# Reading a minibinder interface through its variants

The target is a DUF7344 domain-containing protein from Haloarcula.

Target sequence: MNQHEQPAKTPQLSSEQLDTLLRALAAEPRRMIYTYLAEHDSATIAELTDVVVGWTKARGRATDACNWDETRTALHHRHLPVLAAAGIVSYDADQQTATLVSLPPSTAEVLATILELDGETDHGD

Starting binder sequence: SQEEVLALLEDVYEEFRENPDNPDQAKLEGYIRQIAPRVGGEQALLFARFVAQFDRQGGRIDFERDSKDPNSPLMLLKALMELTREAIAQ

The two are predicted to dock like this:
């Protein structure tokens, strides 16, 4: 049933679309990946691995997750596929390159808002 | 302040200049820990990449080889210092 024109101009995300984006960004590595691609449009998995590992080490939270090779493996097998399934990035596993997908403005605003909140949390602790 | 960030980055750079093959890791870790809470946005991303590449390069700098590679820890540090100088100028 079409609701009678919400004359609202900016379309809202459906509940399912929002759930998908929130699940995709529910892990810190995936938020870092998106933040990098928002600035650079594309990156190799090696560059993205640098971002995830380097930030973790810079904050003094060195763990097994700080291992570069293990992090790269997690990006390749889990994080990039999750972002790709959500329609946020395009991941070419053969060339090991991720590219930001062109998103509708409303979707891009939601993602930007999530990243702003994440940045505040990191600073606040 | 961004001036404090730049001063710390300059301390990192000077340690590389003095001891490129074996920089003092404890000093560098201290500088890195002080920088991390003071950076955000693109600055934080460049900083993260510098830290990861420095660690992968064995905690050392090769000024000749690194200067030819924009993704080397030396060149990432230089890009980060320039970005920080731009932030101060604003």
């Amino acid at each position: 049933m079409n609701q009678h024109e919400q004359p609202a101009k900016t379309p809202q995300l459906s509940s399912e679309q929002l759930d998908t984006l929130l699940r995709a960004l529910a892990a810190e590595p995936r938020r870092m990946i998106y933040t990098y691609l928002a600035e650079h449009d594309s990156a190799t998995i090696a560059e993205l691995t640098d971002v995830v590992v380097g930030w973790t080490k810079a904050r003094g939270r060195a763990t097994d997750a700080c291992n570069w090779d293990e992090t790269r493996t997690a990006l390749h097998h889990r994080h990039l596929p999750v972002l790709a399934a959500a329609g946020i990035v395009s991941y070419d596993a053969d060339q090991q390159t991720a590219t930001l997908v062109s998103l509708p403005p409303s979707t891009a605003e939601v993602l930007a808002t999530i990243l702003e909140l994440d940045g505040e949390t990191d600073h606040g602790d | 302040s961004q001036e404090e960030v730049l001063a710390l980055l300059e301390d990192v750079y000077e340690e590389f200049r003095e001891n490129p093959d074996n920089p003092d890791q404890a000093k560098l870790e201290g500088y890195i820990r002080q920088i991390a809470p003071r950076v955000g946005g693109e600055q934080a991303l460049l900083f993260a990449r510098f830290v990861a590449q420095f660690d992968r390069q064995g905690g050392r700098i090769d000024f000749e080889r690194d200067s030819k590679d924009p993704n080397s820890p030396l060149m990432l540090l230089k890009a980060l210092m320039e970005l920080t100088r731009e932030a101060i100028a604003q």

All structures and binding effects described here come from computation rather than measurement.

## 1. F47W/A52W

The starting binder is our parent sequence, meaning the best design so far. In its third helix, F47 touches target A58, and A52 touches target D50 and V53. Is F47W/A52W expected to increase affinity for the target?

Result: No; a large decrease is expected. The variant has no reliably modelled binding position. Two tryptophans may be too bulky here, though their effects cannot be separated.

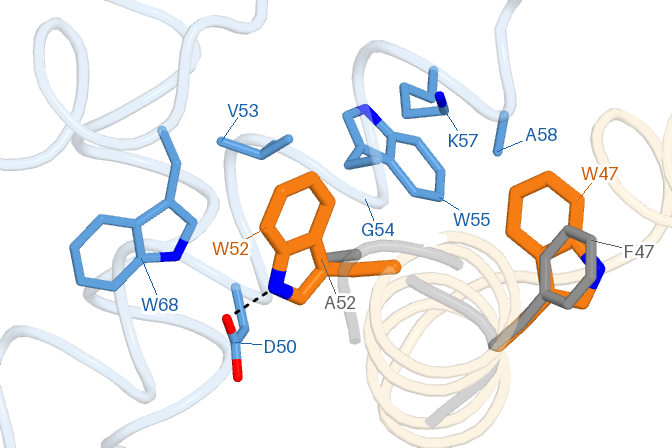
Binder edits F47W/A52W near target D50, V53 and A58, with old side chains in gray, new ones in orange and target residues in blue. In every panel, a dashed line is a polar contact in that particular model; only those that persist from model to model count as bonds in the text.

## 2. R49V/Q53E

Binder R49 and Q53, both in helix 3, lie against target D50, and Q53 hydrogen-bonds to it. Is it true that R49V/Q53E would leave binding unaffected?

Result: No, binding is predicted to drop sharply, and no dependable complex emerges. Removing a positive charge and adding a negative one beside an aspartate is plausibly unfavorable.

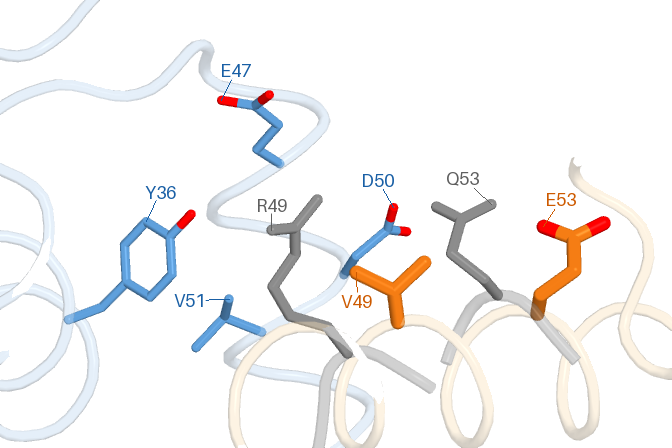
Binder edits R49V/Q53E with target Y36, E47, D50 and V51.

## 3. A48I

A48, in binder helix 3, nestles against target V51, G54 and W55. In what direction, if any, would A48I move binding?

Result: Downward, by prediction. Isoleucine touches the same target residues, so its extra bulk brings no new partner. A glycine such as target G54 lets a neighboring helix approach closely, and alanine probably suits that spacing better.

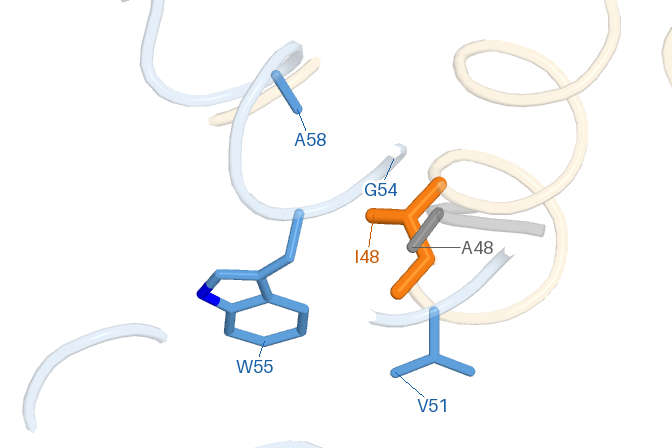
Binder edit A48I with target V51, G54, W55 and A58.

## 4. R49W/N71H

Binder R49 rests on target D50, while N71, in a binder loop, has no lasting contact with the target. Is the R49W/N71H variant expected to keep, gain or lose binding?

Result: It is expected to lose binding heavily. The binder cannot be placed with confidence. Suspicion falls on the arginine edit because it lies at the interface, but this pair does not isolate it.

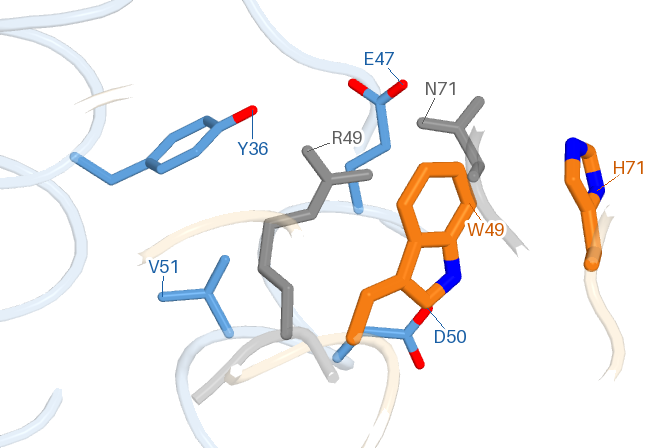
Binder edits R49W/N71H, shown with target Y36, E47, D50 and V51.

## 5. V51T/N71K

The binder's own V51, in helix 3, sits against target G54, and its loop residue N71 has no steady target partner. Is V51T/N71K expected to increase affinity?

Result: No; a decrease is expected. Binder T51 still meets target G54, and binder K71 finds no stable contact. Threonine may bury a hydroxyl where valine has a methyl group, but the contacts alone do not explain the loss.

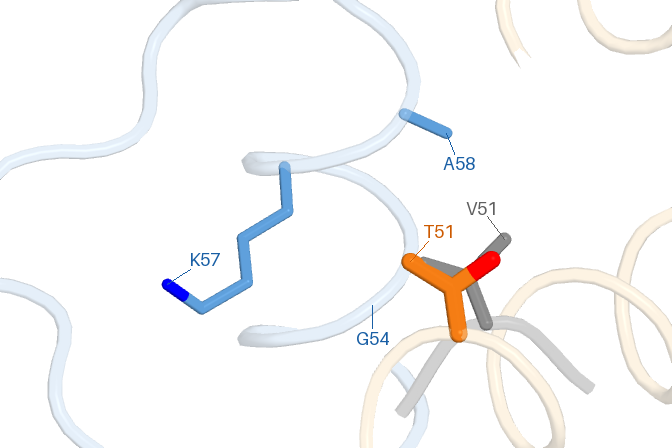
Binder edit V51T with target G54, K57 and A58.

## 6. D55E

D55, in binder helix 3, lies against target K57 and forms a salt bridge with it. Is it true that D55E would leave binding unaffected?

Result: Yes, predicted binding is essentially unaffected. Glutamate preserves both the packing and the salt bridge, perhaps because the flexible lysine accommodates a longer partner. The parent sequence keeps D55.

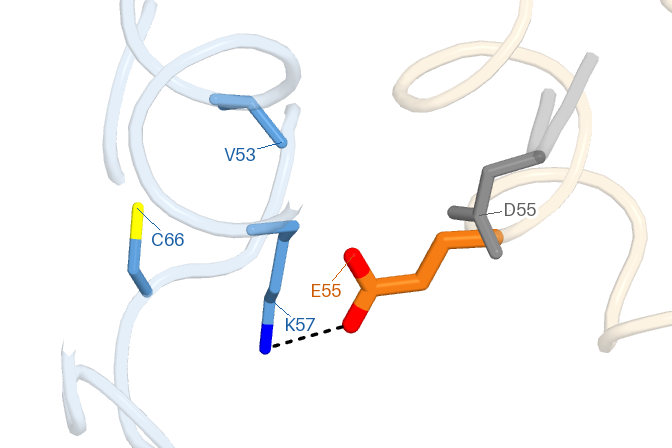
Binder edit D55E with target V53, K57 and C66.

## 7. R49Y

Now consider a tyrosine in place of binder R49, the neighbor of target D50. In what direction, if any, would R49Y move binding?

Result: Steeply downward in the prediction, with no trustworthy bound arrangement. This single edit shows that the position matters in its own right. A rigid, neutral ring probably cannot stand in for a flexible, positive side chain beside an acidic residue.

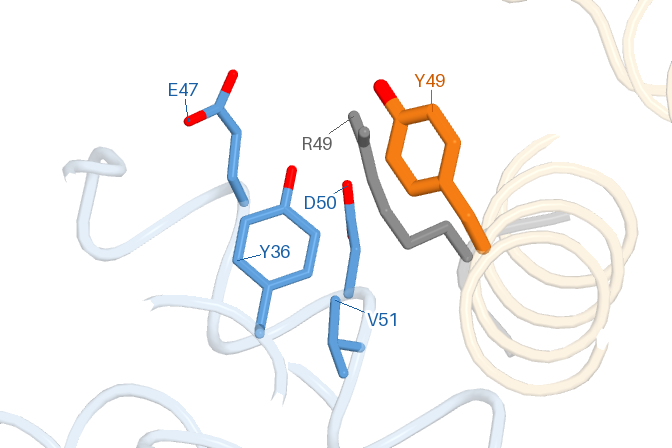
Binder edit R49Y with target Y36, E47, D50 and V51.

## 8. A52S

Binder A52 presents its methyl group to target D50 and V53. Would you expect the A52S variant to keep, gain or lose binding?

Result: It is predicted to gain binding. Serine retains both contacts and adds a hydrogen bond to target D50. The likely advantage is a hydroxyl that reaches the carboxylate with very little added bulk. A52S joins the parent sequence.

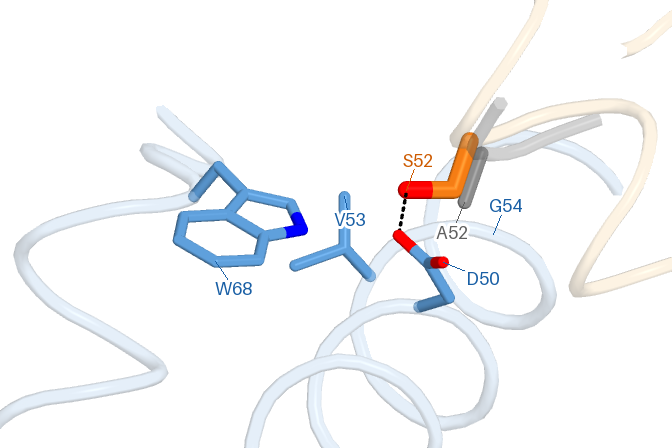
Binder edit A52S with target D50, V53, G54 and W68.

## 9. A36S/R56P

A36, in binder helix 2, touches target A58, and R56, in binder helix 3, leans on target W68. Is A36S/R56P expected to increase affinity?

Result: No; a large decrease is expected, and the modelled complex is too uncertain to read. Proline lacks the backbone NH that helices use for hydrogen bonding, so it may distort helix 3. A36S could also contribute.

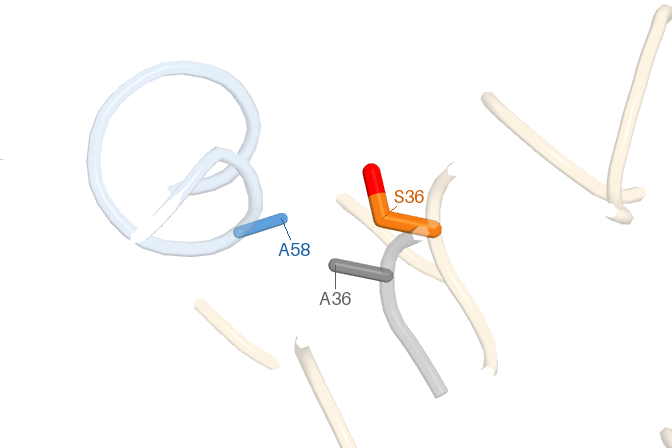
Binder edit A36S with target A58.

## 10. I32W/D55E

I32, in binder helix 2, contacts target A58, while binder D55 pairs with target K57. Is it true that I32W/D55E would leave binding unaffected?

Result: No, predicted binding drops. Binder W32 only grazes target A58, while E55 keeps its salt bridge. Target K57 gains a salt bridge with binder E29 and contact with binder V51, but binder R49 loses its hydrogen bond to target Y36 and its packing against target Y36 and V51. Since D55E alone is neutral in variant 6, the tryptophan is the likelier cause, perhaps by shifting how the binder sits.

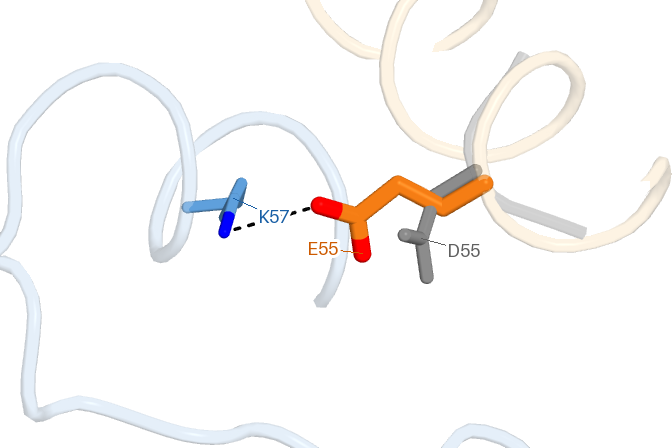
Binder edit D55E with target K57.

## 11. I32M/R56A

Binder I32 meets target A58, and binder R56 lies against target W68. In what direction, if any, would I32M/R56A move binding?

Result: Downward, by a wide predicted margin. Neither new residue holds a steady target contact. Packing is also lost between binder R49 and target D50, and between binder D55 and target K57. The interface appears to loosen beyond the edited sites, and either edit could be responsible.

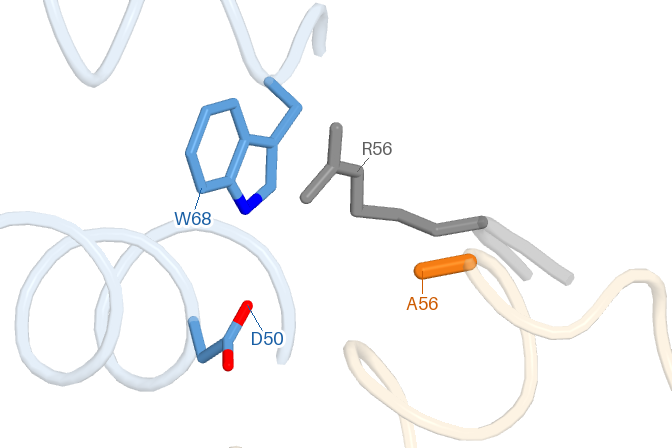
Binder edit R56A with target D50 and W68.

## 12. A36K

In binder helix 2, the small A36 sits against target A58. Is the A36K variant expected to keep, gain or lose binding?

Result: It is expected to lose binding. Lysine reaches target W55, A58 and R59, and binder F47 gains contact with target W55. However, the lysine's positive charge lands near that of target R59, and repulsion probably outweighs the added packing.

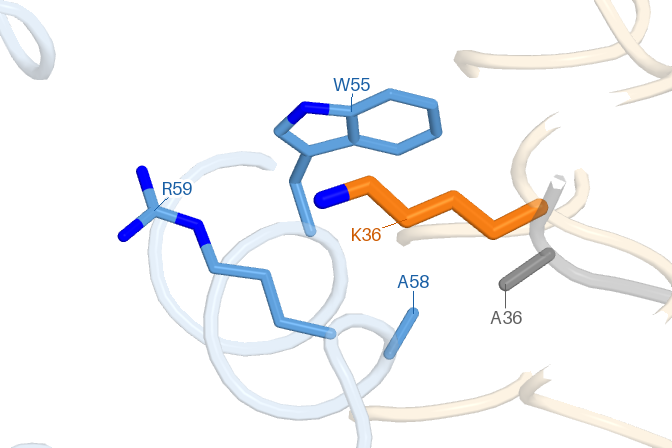
Binder edit A36K with target W55, A58 and R59.

## 13. R49W

In the current parent sequence, binder R49 touches target Y36, D50 and V51, hydrogen-bonds to that tyrosine, and forms a salt bridge with target E47. Is R49W expected to increase affinity?

Result: No; a large decrease is expected. Tryptophan retains only the contact with target D50. Binder F47 picks up target W55, but binder Q53 stops packing against target D50. Arginine seems to offer a combination of reach, charge and hydrogen bonding that the ring cannot match.

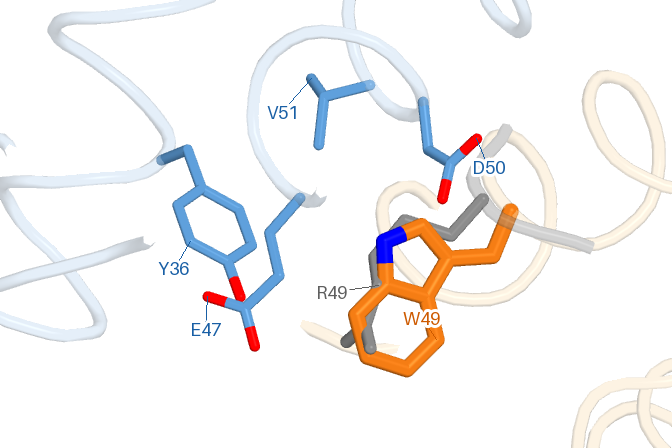
Binder edit R49W with target Y36, E47, D50 and V51.

## 14. E42S/Q53R

Early in binder helix 3, E42 touches target E39, another negatively charged residue. Farther along, binder Q53 touches and hydrogen-bonds to target D50. Is it true that E42S/Q53R would leave binding unaffected?

Result: No, binding is predicted to rise. Binder S42 replaces the like-charge contact with a hydrogen bond to target E39. Binder R53 gives up glutamine's hydrogen bond but stays against target D50, now with a complementary charge. Both edits plausibly suit this acidic surface, so neither takes sole credit. Both enter the parent sequence.

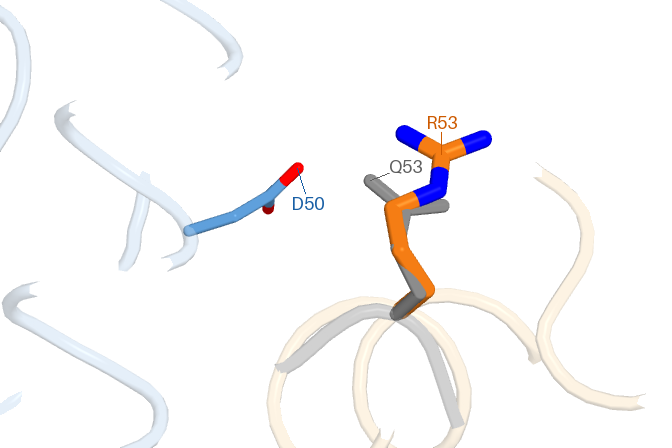
Binder edit Q53R with target D50.

## 15. S42H/R49L

Binder S42 now hydrogen-bonds to target E39, and binder R49 rests against target Y36, D50 and V51. In what direction, if any, would S42H/R49L move binding?

Result: Sharply downward, as computed. Binder H42 loses the hydrogen bond and merely brushes target H40. Binder L49 touches only target D50, against which binder R53 no longer packs. The loss fits the other replacements of R49, although the histidine may add to it.

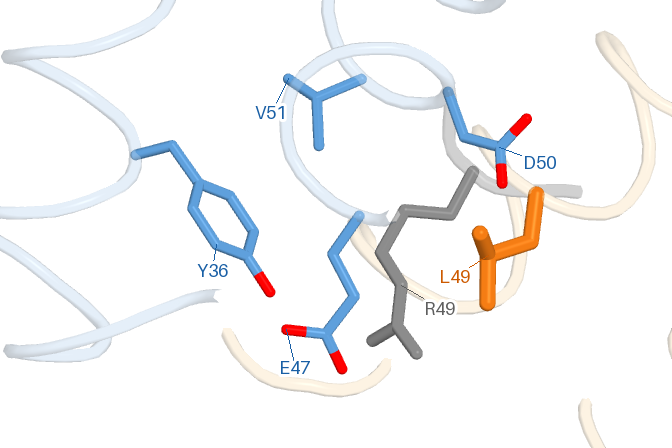
Binder edit R49L with target Y36, E47, D50 and V51.

## 16. D55H

Binder D55 engages target K57 through both packing and a salt bridge. Should we expect the D55H variant to keep, gain or lose binding?

Result: It is predicted to keep it. Histidine stays against target K57 without the salt bridge, and binder S52 loses contact with target V53. Together with D55E, this suggests that the position tolerates change and need not be acidic. The parent sequence stays as it is.

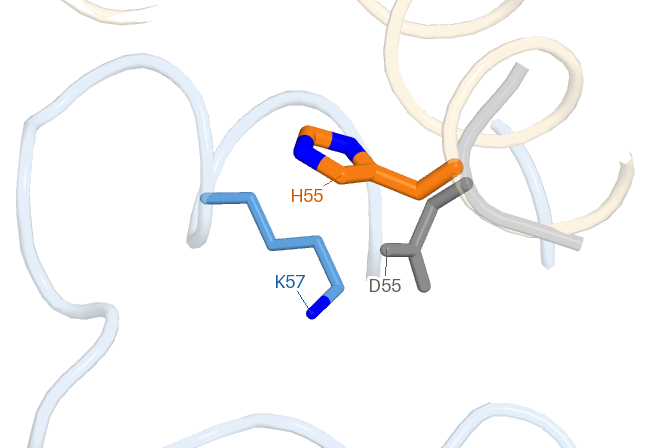
Binder edit D55H with target K57.

## 17. I32V/R33N

In binder helix 2, I32 touches target A58, and R33 reaches G60 in a target loop. Is I32V/R33N expected to increase affinity?

Result: No; essentially no change is expected. Valine maintains the contact with target A58, while asparagine leaves target G60 and only skims A58. A smaller branched side chain appears adequate at binder position 32, and the loop contact seems dispensable. Neither edit is carried forward.

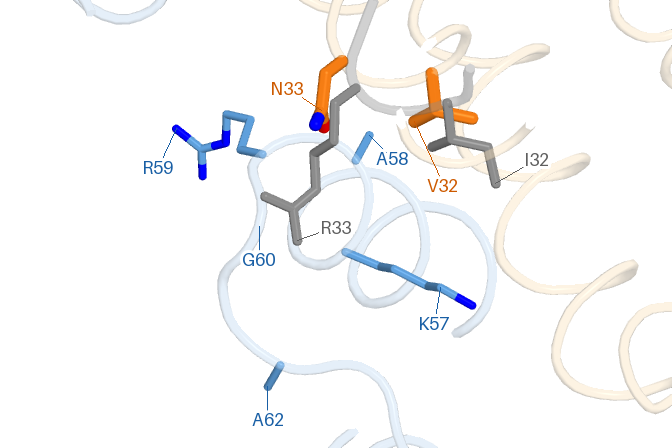
Binder edits I32V/R33N with target K57, A58, R59 and G60.

## 18. L45F/F47L

In binder helix 3, L45 touches target Y36, and F47 touches target A58. Is it true that L45F/F47L would leave binding unaffected?

Result: No, predicted binding rises. Binder F45 spreads across target T35, Y36, E39 and V51, while binder L47 still reaches target A58. Target K57 now packs against binder V51 instead of binder D55, and binder S52 loses contact with target V53. The broader reach of the ring at position 45 is a plausible explanation, but neither edit is tested alone. Both are adopted.

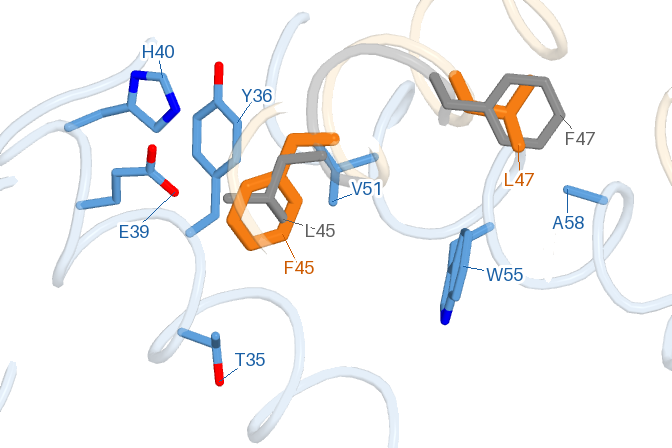
Binder edits L45F/F47L with target T35, Y36, E39, V51 and A58.

## What the predictions favor

The best design overall is variant 18, which carries E42S/L45F/F47L/A52S/Q53R. Its complex is modelled with confidence, and it is predicted to bind far better than the starting binder.

Final binder sequence: SQEEVLALLEDVYEEFRENPDNPDQAKLEGYIRQIAPRVGGSQAFLLARFVSRFDRQGGRIDFERDSKDPNSPLMLLKALMELTREAIAQ

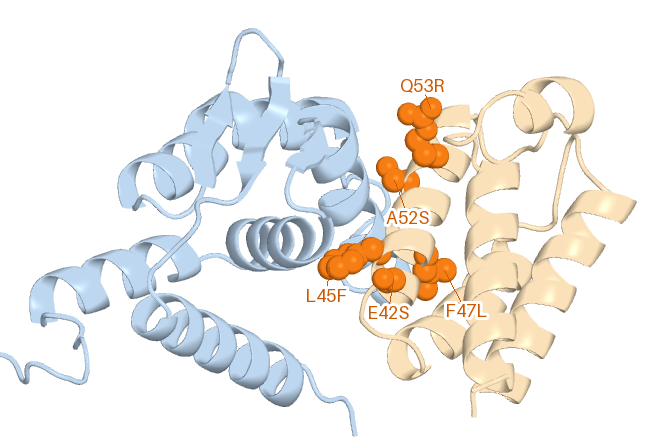
The whole final complex, with the target in pale blue, the binder in pale orange and the side chains that differ from the start as orange spheres.

Binder helix 3 carries most of the modelled interface, and the clearest preference is for arginine at position 49. It lies against target Y36 and V51 in the final complex, and every variant that replaces it has much weaker predicted binding.

Facing the target's acidic residues, the predictions favor hydrogen-bond donors and positive charge. Binder S52 hydrogen-bonds to target D50, and it is the only gain traced to a single edit. Binder S42 and R53 are favored as a pair: in the final complex, the serine hydrogen-bonds to target E39 and the arginine forms a salt bridge with target D50.

The preferred nonpolar residues seem to follow the available room. Binder F45 and L47 are favored together, with the ring covering the patch around target Y36. Against target G54, W55 and A58, the predictions favor alanine at binder positions 36 and 48 and a modest branched side chain at 32. Binder V51, against target G54, and binder R56, against target W68, also look worth keeping, though that evidence comes from paired edits. Binder positions 33 and 55 tolerate the changes tried.

The predictions argue against replacing binder R49, enlarging binder A48 or placing a positive charge beside target R59. With less certainty, they also discourage tryptophan at binder position 32, tryptophans at 47 and 52 together, acidic residues facing target E39 or D50, and proline in helix 3.